Changing an antibody against a polymer-forming cytoskeletal protein

The antibody Fv covered a patch of strands and adjoining loops on a polymer-forming cytoskeletal protein from Alphaproteobacteria, a surface mixing charged, polar and nonpolar side chains. Every structure and every effect on binding here was computed, not measured.

Target sequence: MSEITYISKEVSVEGVLEADDLKVVVAGSFSGNINANEVILEEGSRFDGEVDARIIVIEGELKGKVKSYQLKVSETARVDGELQTNSIEVASGAEIAGSISRVS

Starting antibody: VH: EVQLQQSGPELVRPGASMKISCKASGYSLPYTRFNWVKQSHGKNLEWIGLIREKNGKPSYNQKFKGKATLTVDKSSSTAYMELLSLTSEDSAVYYCARQDYDRYKPDVESYWGQGTTLTVSS VL: QAVVTQESALTTSPGETVTLTCRSSTGAIDELSILNWVQEKPDHLFTGLIGGVSKRVPGVPARFSGSLIGDKAALTITGAQTEDEAIYFCALRYGSHWVFGGGTKLTVL

The two are predicted to dock like this:
Amino acid sequence: MSEITYISKEVSVEGVLEADDLKVVVAGSFSGNINANEVILEEGSRFDGEVDARIIVIEGELKGKVKSYQLKVSETARVDGELQTNSIEVASGAEIAGSISRVS
Amino acid sequence: EVQLQQSGPELVRPGASMKISCKASGYSLPYTRFNWVKQSHGKNLEWIGLIREKNGKPSYNQKFKGKATLTVDKSSSTAYMELLSLTSEDSAVYYCARQDYDRYKPDVESYWGQGTTLTVSS
Amino acid sequence: QAVVTQESALTTSPGETVTLTCRSSTGAIDELSILNWVQEKPDHLFTGLIGGVSKRVPGVPARFSGSLIGDKAALTITGAQTEDEAIYFCALRYGSHWVFGGGTKLTVL
Repeated sequence: MSEITYISKEVSVEGVLEADDLKVVVAGSFSGNINANEVILEEGSRFDGEVDARIIVIEGELKGKVKSYQLKVSETARVDGELQTNSIEVASGAEIAGSISRVS
Repeated sequence: EVQLQQSGPELVRPGASMKISCKASGYSLPYTRFNWVKQSHGKNLEWIGLIREKNGKPSYNQKFKGKATLTVDKSSSTAYMELLSLTSEDSAVYYCARQDYDRYKPDVESYWGQGTTLTVSS
Repeated sequence: QAVVTQESALTTSPGETVTLTCRSSTGAIDELSILNWVQEKPDHLFTGLIGGVSKRVPGVPARFSGSLIGDKAALTITGAQTEDEAIYFCALRYGSHWVFGGGTKLTVL
């Protein structure tokens, strides 16, 4: 619980975030790659790039690629890209454009 | 399957340092980590830390920062733990373990070395 | 600080089914939790049994199974054998840290 990287709403980051075994919460903007155990893209966030984590929760905007064990796409989510996951939960109201495939 | 071979038992004097090795062989998951565990008298297990074979980055239990230093030799798949400024409280059995998981699947590995007994005496 | 709680001791008989539990002080254990069940036999022999909630480590006998019971993780031995007499640890991962339970001594009589 105390090992959380939080990118606040007014922050814009470009780069690579290596947070293996940790939780990353994005409330602001991120462009690039995130590698973590858990990633939450909060409502109002904007993500462009690749997110690779065991658990990914999308409540904001994502453009790019997702690779995960479990993916939760919330009613506020707007997703454009490739989603590779073992399991996915999509809430009513979520918008997804692109592809969803099982991690092989 | 993964096999972990640790270095043999050690008898050391107070104030000394010592290094335990843990060599892995066999097939393993791509996100390999070596965990180190202390077993004190009375069966208690304490996690010391881990080191990631991929990039050599350790994570430590705060209790063991300054006591333990973790390194890994990727070419030989061998992890090392150095224990510093030894006291009698460091006498214990120390294990390396591969508690790895496949990030994208439910699979988790749990393989343990045979243990290394450390005795600190004057 | 997270605490992992297990029964201190359980007794069973050969052929019986016995269930050991593991509880986290920080909340419910669920299918996404990272945990291990590990067996310690005499002379410090540690063997991993279950990875995650229910995945049997290769080579572990089928009588060992993992599951969730309410908020707890469970290790069930179906048809216990005398060789199953051991100490069983549950370990949970919190961030990058692992926390071990105190272990359950299983006696098979």

Numbering is sequential along each chain. Antibody residues are marked heavy or light, and all others are the target's.

Round 1 tried heavy Y31R, heavy P106N and light I34L, and predicted binding rose. In CDR-H1, heavy R31 formed a salt bridge with D20, where the tyrosine had made no lasting contact. Heavy N106 in CDR-H3 still rested against Y69, and light L34 in CDR-L1 against R54. Added positive charge plausibly suited the acidic loop, but no single change could be credited. All three were carried forward.

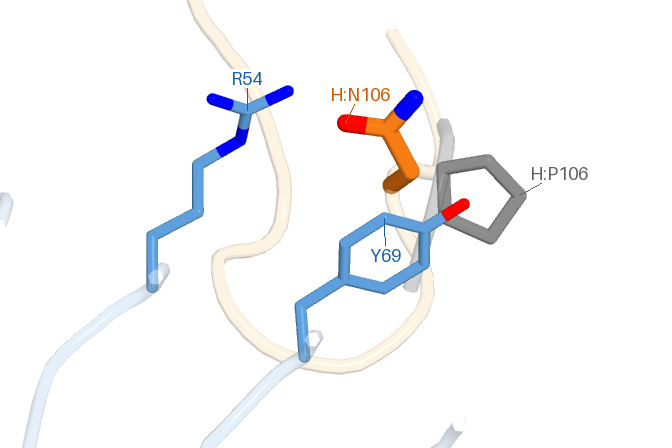
Heavy P106N beside target R54 and Y69, with the old side chain gray, the new one orange and target residues blue. Each close-up shows one of several predicted models, with close polar atoms joined by dashes; the text follows the consensus of the predictions, so the two can differ.

For round 2, the computed guess was that heavy S28T left binding unchanged. Neither side chain at this CDR-H1 position engaged the target, and the running best stood.

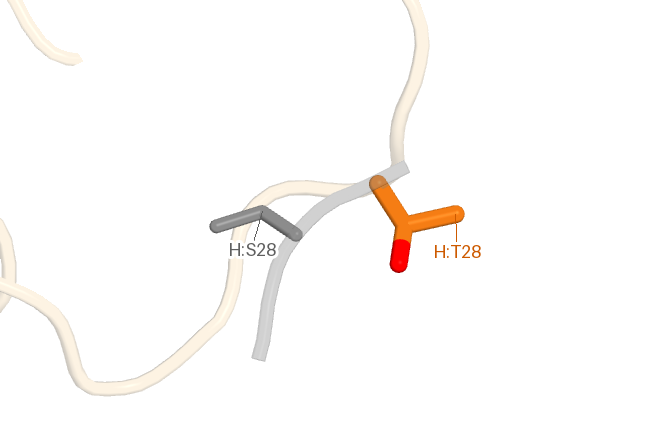
Heavy S28T, with the old antibody overlaid on the new pose.

In round 3, the predicted binding call for heavy N106P, light L34D and light V57F was a large loss. No reliable pose emerged, so new contacts could not be read. The proline restored a starting residue, and light V57 in CDR-L2 had made no steady contact. Replacing the leucine against R54 with a charge may have hurt, but the changes were inseparable, and all were dropped.

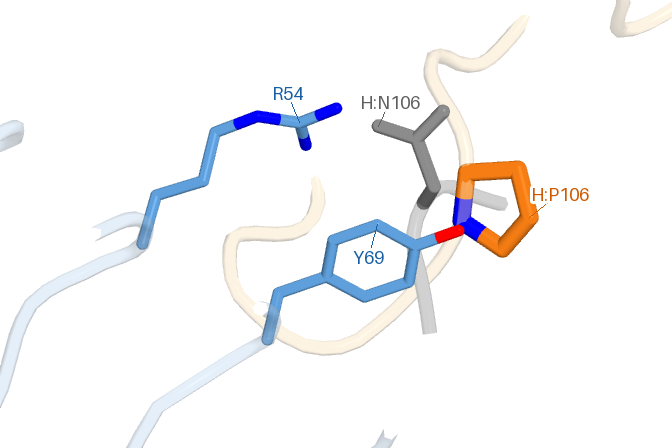
Heavy N106P beside target R54 and Y69.

The round 4 note on heavy R103K, heavy K105M and light S96M was that modelled binding went down. In CDR-H3, heavy R103 had bridged D20 and D52 and hydrogen-bonded to N35 and the backbone of D20, A36 and D52, while heavy K105 had bonded to the backbone of target S104. Lysine probably could not reproduce the network of arginine's flat guanidinium group, though the uncertain new pose left that unconfirmed. None was kept.

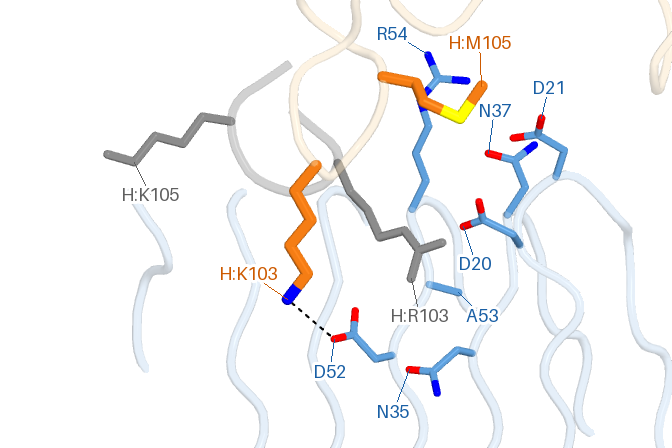
Heavy R103K and heavy K105M near target D20, N35, D52 and R54.

Round 5 tried light S96G alone, and predicted binding dropped. The CDR-L3 serine had nestled against D21, which glycine only grazed. Lost packing or a looser loop could explain the drop, and serine stayed.

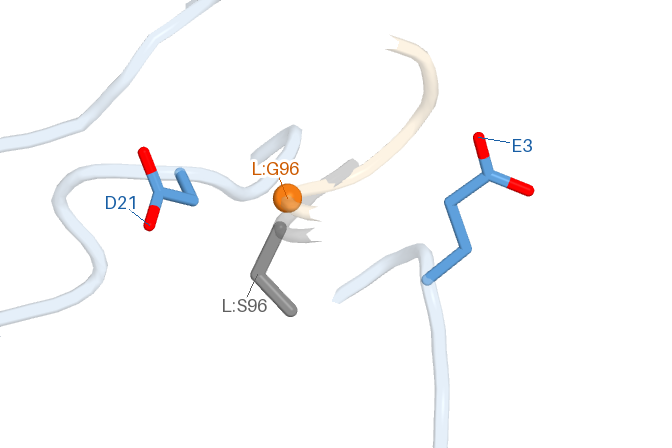
Light S96G beside target E3 and D21.

In round 6, heavy R52Y was expected to leave binding about the same. This CDR-H2 arginine had formed a salt bridge with D21, whereas tyrosine hydrogen-bonded to D21 and lay against it and D20. The trade appeared even and was not adopted.

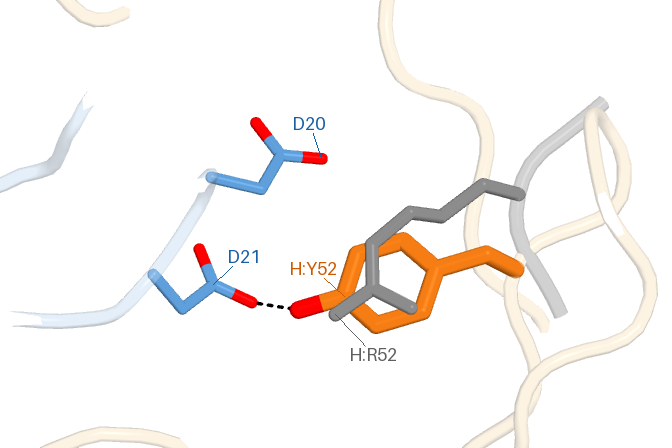
Heavy R52Y beside target D20 and D21.

The computed call for round 7, with heavy R103L, light S96K and light H97N, was a loss. The leucine kept only packing against R54, and heavy R31 lost its bridge to D20. Light K96 gained a bridge to E3, while light N97 gave up a faint touch on M1. The lost polar network probably outweighed the new bridge, and the set was discarded.

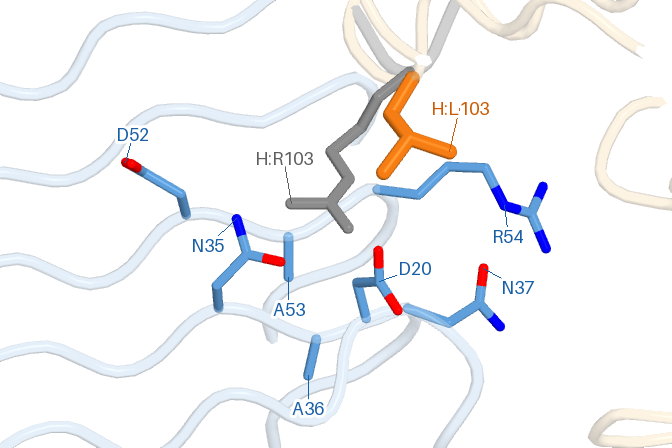
Heavy R103L near target D20, N35, D52 and R54.

The note on heavy R33M in round 8 was that predicted binding went up. In CDR-H1, methionine packed against D21 in place of salt bridges to D20 and D21, and heavy R31 and heavy R103 also lost their bridges to D20. Meanwhile heavy R52 settled against D20, heavy N55 hydrogen-bonded to it, and heavy Y101 bonded to N37. This rearrangement may have repaid the lost charge pairs. The change joined the running best.

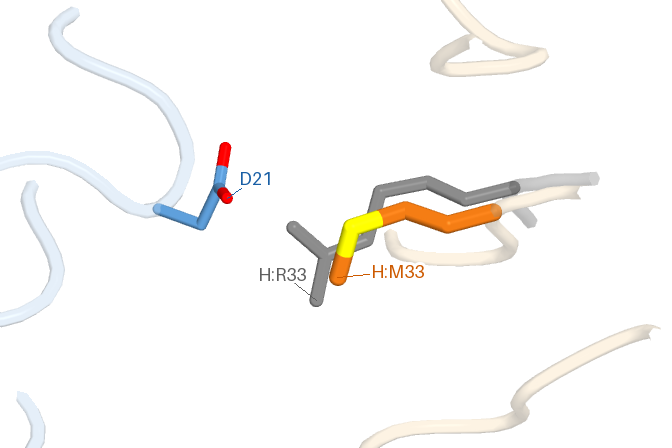
Heavy R33M beside target D21, with the old antibody overlaid on the new pose.

Round 9 tried heavy K57Q, light L34I and light S96T, and modelled binding held steady. The glutamine lost a glancing contact with D20, the isoleucine still met R54, and the threonine exchanged hydrogen bonds to E3 for faint touches nearby. The contacts that neighbors had gained in round 8 also vanished, weakening them as the explanation for that gain. Nothing was retained.

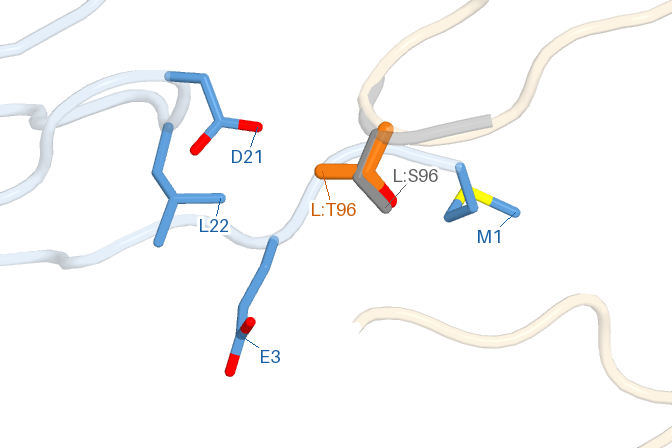
Light S96T beside target M1, E3, D21 and L22.

For round 10, the computed guess was that heavy Y104W weakened binding. The CDR-H3 tyrosine had hydrogen-bonded to D52 and fitted against D52, K67, S68 and V103. Tryptophan kept all but V103, while heavy R103 lost its bond to the D20 backbone. The larger ring seemingly disturbed its neighbor, and tyrosine remained.

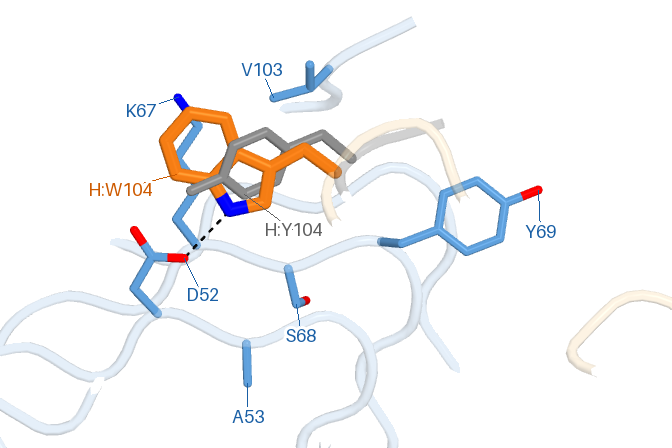
Heavy Y104W near target D52, K67, S68 and V103.

In round 11, the predicted call for heavy Y101E was a gain. The CDR-H3 tyrosine had hydrogen-bonded to N37 and R54, and glutamate held no steady contact. Yet heavy R31, heavy R52 and heavy R103 each gained a salt bridge to D20. The benefit was therefore probably indirect, perhaps through positioning these arginines. The change was carried forward.

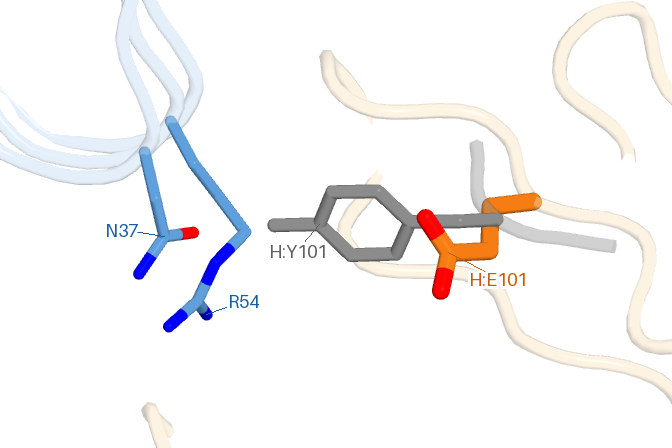
Heavy Y101E beside target N37 and R54.

The round 12 note on heavy E101G was that computed binding fell sharply. Neither residue steadily touched the target, but with glycine, heavy R31 and heavy R52 lost their bridges to D20. This fitted a supporting role for glutamate, although glycine's flexibility could also have unsettled the loop. Glutamate stayed.

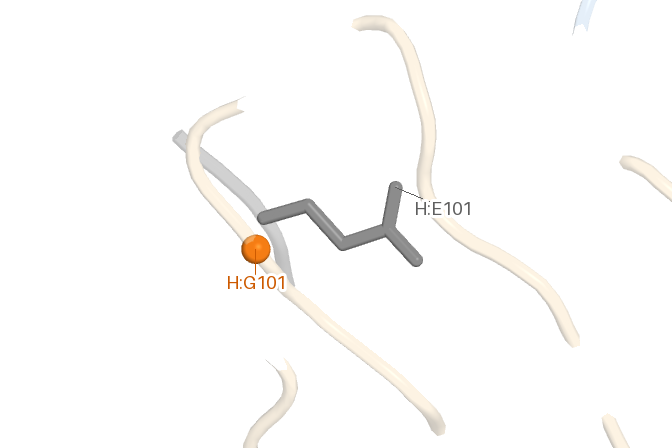
Heavy E101G, with no target residue near enough to draw.

Round 13 tried heavy M33R, and predicted binding rose. Methionine had by now only brushed D21, whereas arginine bridged D20 and D21, and heavy R31 also reached D21. This reversed round 8, but with heavy E101 present. That glutamate now lay close to the like-charged D21, so an extra positive charge may have been more useful than before. The arginine was kept.

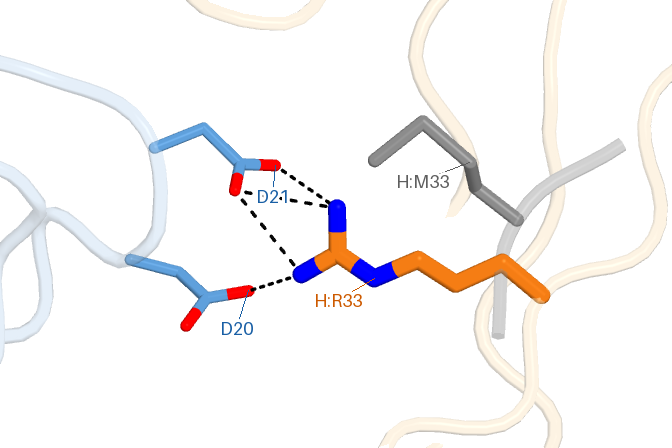
Heavy M33R beside target D20 and D21.

In round 14, heavy R103L alone was expected to weaken binding greatly. Leucine still lay against A53 and R54 but made none of the arginine's polar contacts, and heavy R31, heavy R33 and heavy R52 all lost their bridges to D20. This isolated a change from round 7 and suggested that the arginine anchored the surrounding interface. It stayed in place.

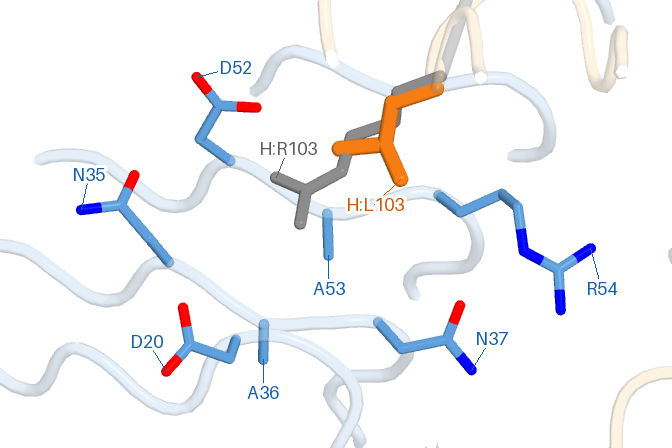
Heavy R103L near target D20, D52, A53 and R54.

The computed binding call for heavy Q99E in round 15 was no change. Neither residue at this CDR-H3 position engaged the target. Heavy R31 lost its bridge to D21, and heavy R33 and heavy R52 theirs to D20, so the contacts did not explain the even result. Glutamine remained.

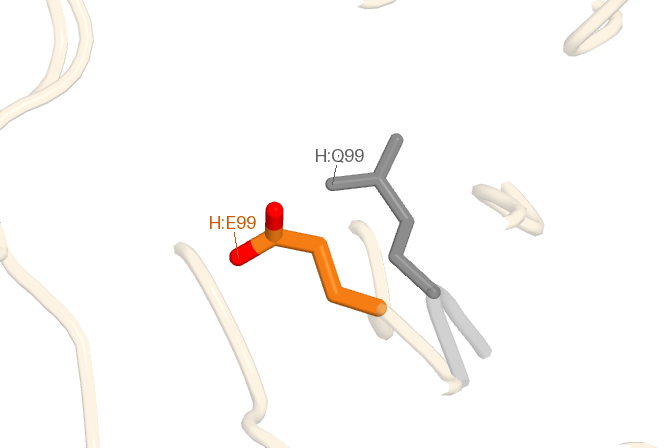
Heavy Q99E, with no target residue near enough to draw.

The note on heavy R31M in round 16 was that modelled binding stayed put. Methionine gave up the bridges to D20 and D21, perhaps cheaply because other arginines already served those aspartates. The running best stood.

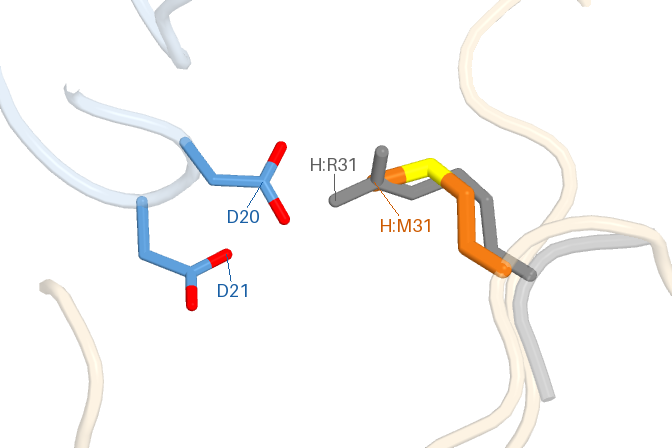
Heavy R31M beside target D20 and D21.

Round 17 tried light R93K, and predicted binding held steady. Lysine preserved the CDR-L3 salt bridge to D21, suggesting that either positive side chain sufficed. The change was not adopted.

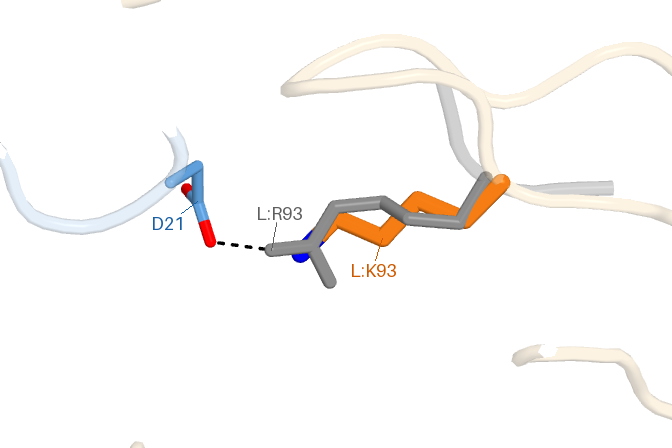
Light R93K beside target D21.

The best design overall came from round 13 and was predicted to bind far better than the start. It carried heavy Y31R, heavy Y101E, heavy P106N and light I34L.

Final antibody: VH: EVQLQQSGPELVRPGASMKISCKASGYSLPRTRFNWVKQSHGKNLEWIGLIREKNGKPSYNQKFKGKATLTVDKSSSTAYMELLSLTSEDSAVYYCARQDEDRYKNDVESYWGQGTTLTVSS VL: QAVVTQESALTTSPGETVTLTCRSSTGAIDELSLLNWVQEKPDHLFTGLIGGVSKRVPGVPARFSGSLIGDKAALTITGAQTEDEAIYFCALRYGSHWVFGGGTKLTVL

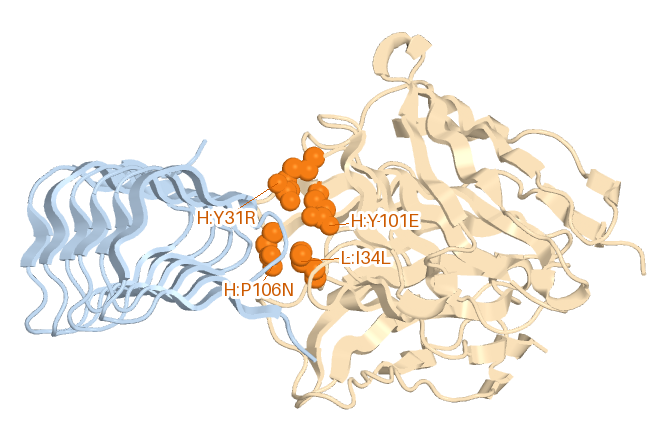
The final complex, with the target pale blue, the antibody pale orange and side chains differing from the start as orange spheres.

Above all, the predictions favored arginine at heavy 103, linking D20, N35, D52 and the nearby backbone, with tyrosine at heavy 104 against D52, K67, S68 and V103. They favored positive charge around D20 and D21, including heavy R33 once heavy E101 was present, although heavy 31 tolerated methionine, heavy 52 tyrosine and light 93 lysine. Light L32, light L34 and heavy N106 covered the patch around R54 and Y69. The changes to avoid, by these predictions, were leucine at heavy 103, the bulkier tryptophan at heavy 104, and glycine at heavy 101 or light 96.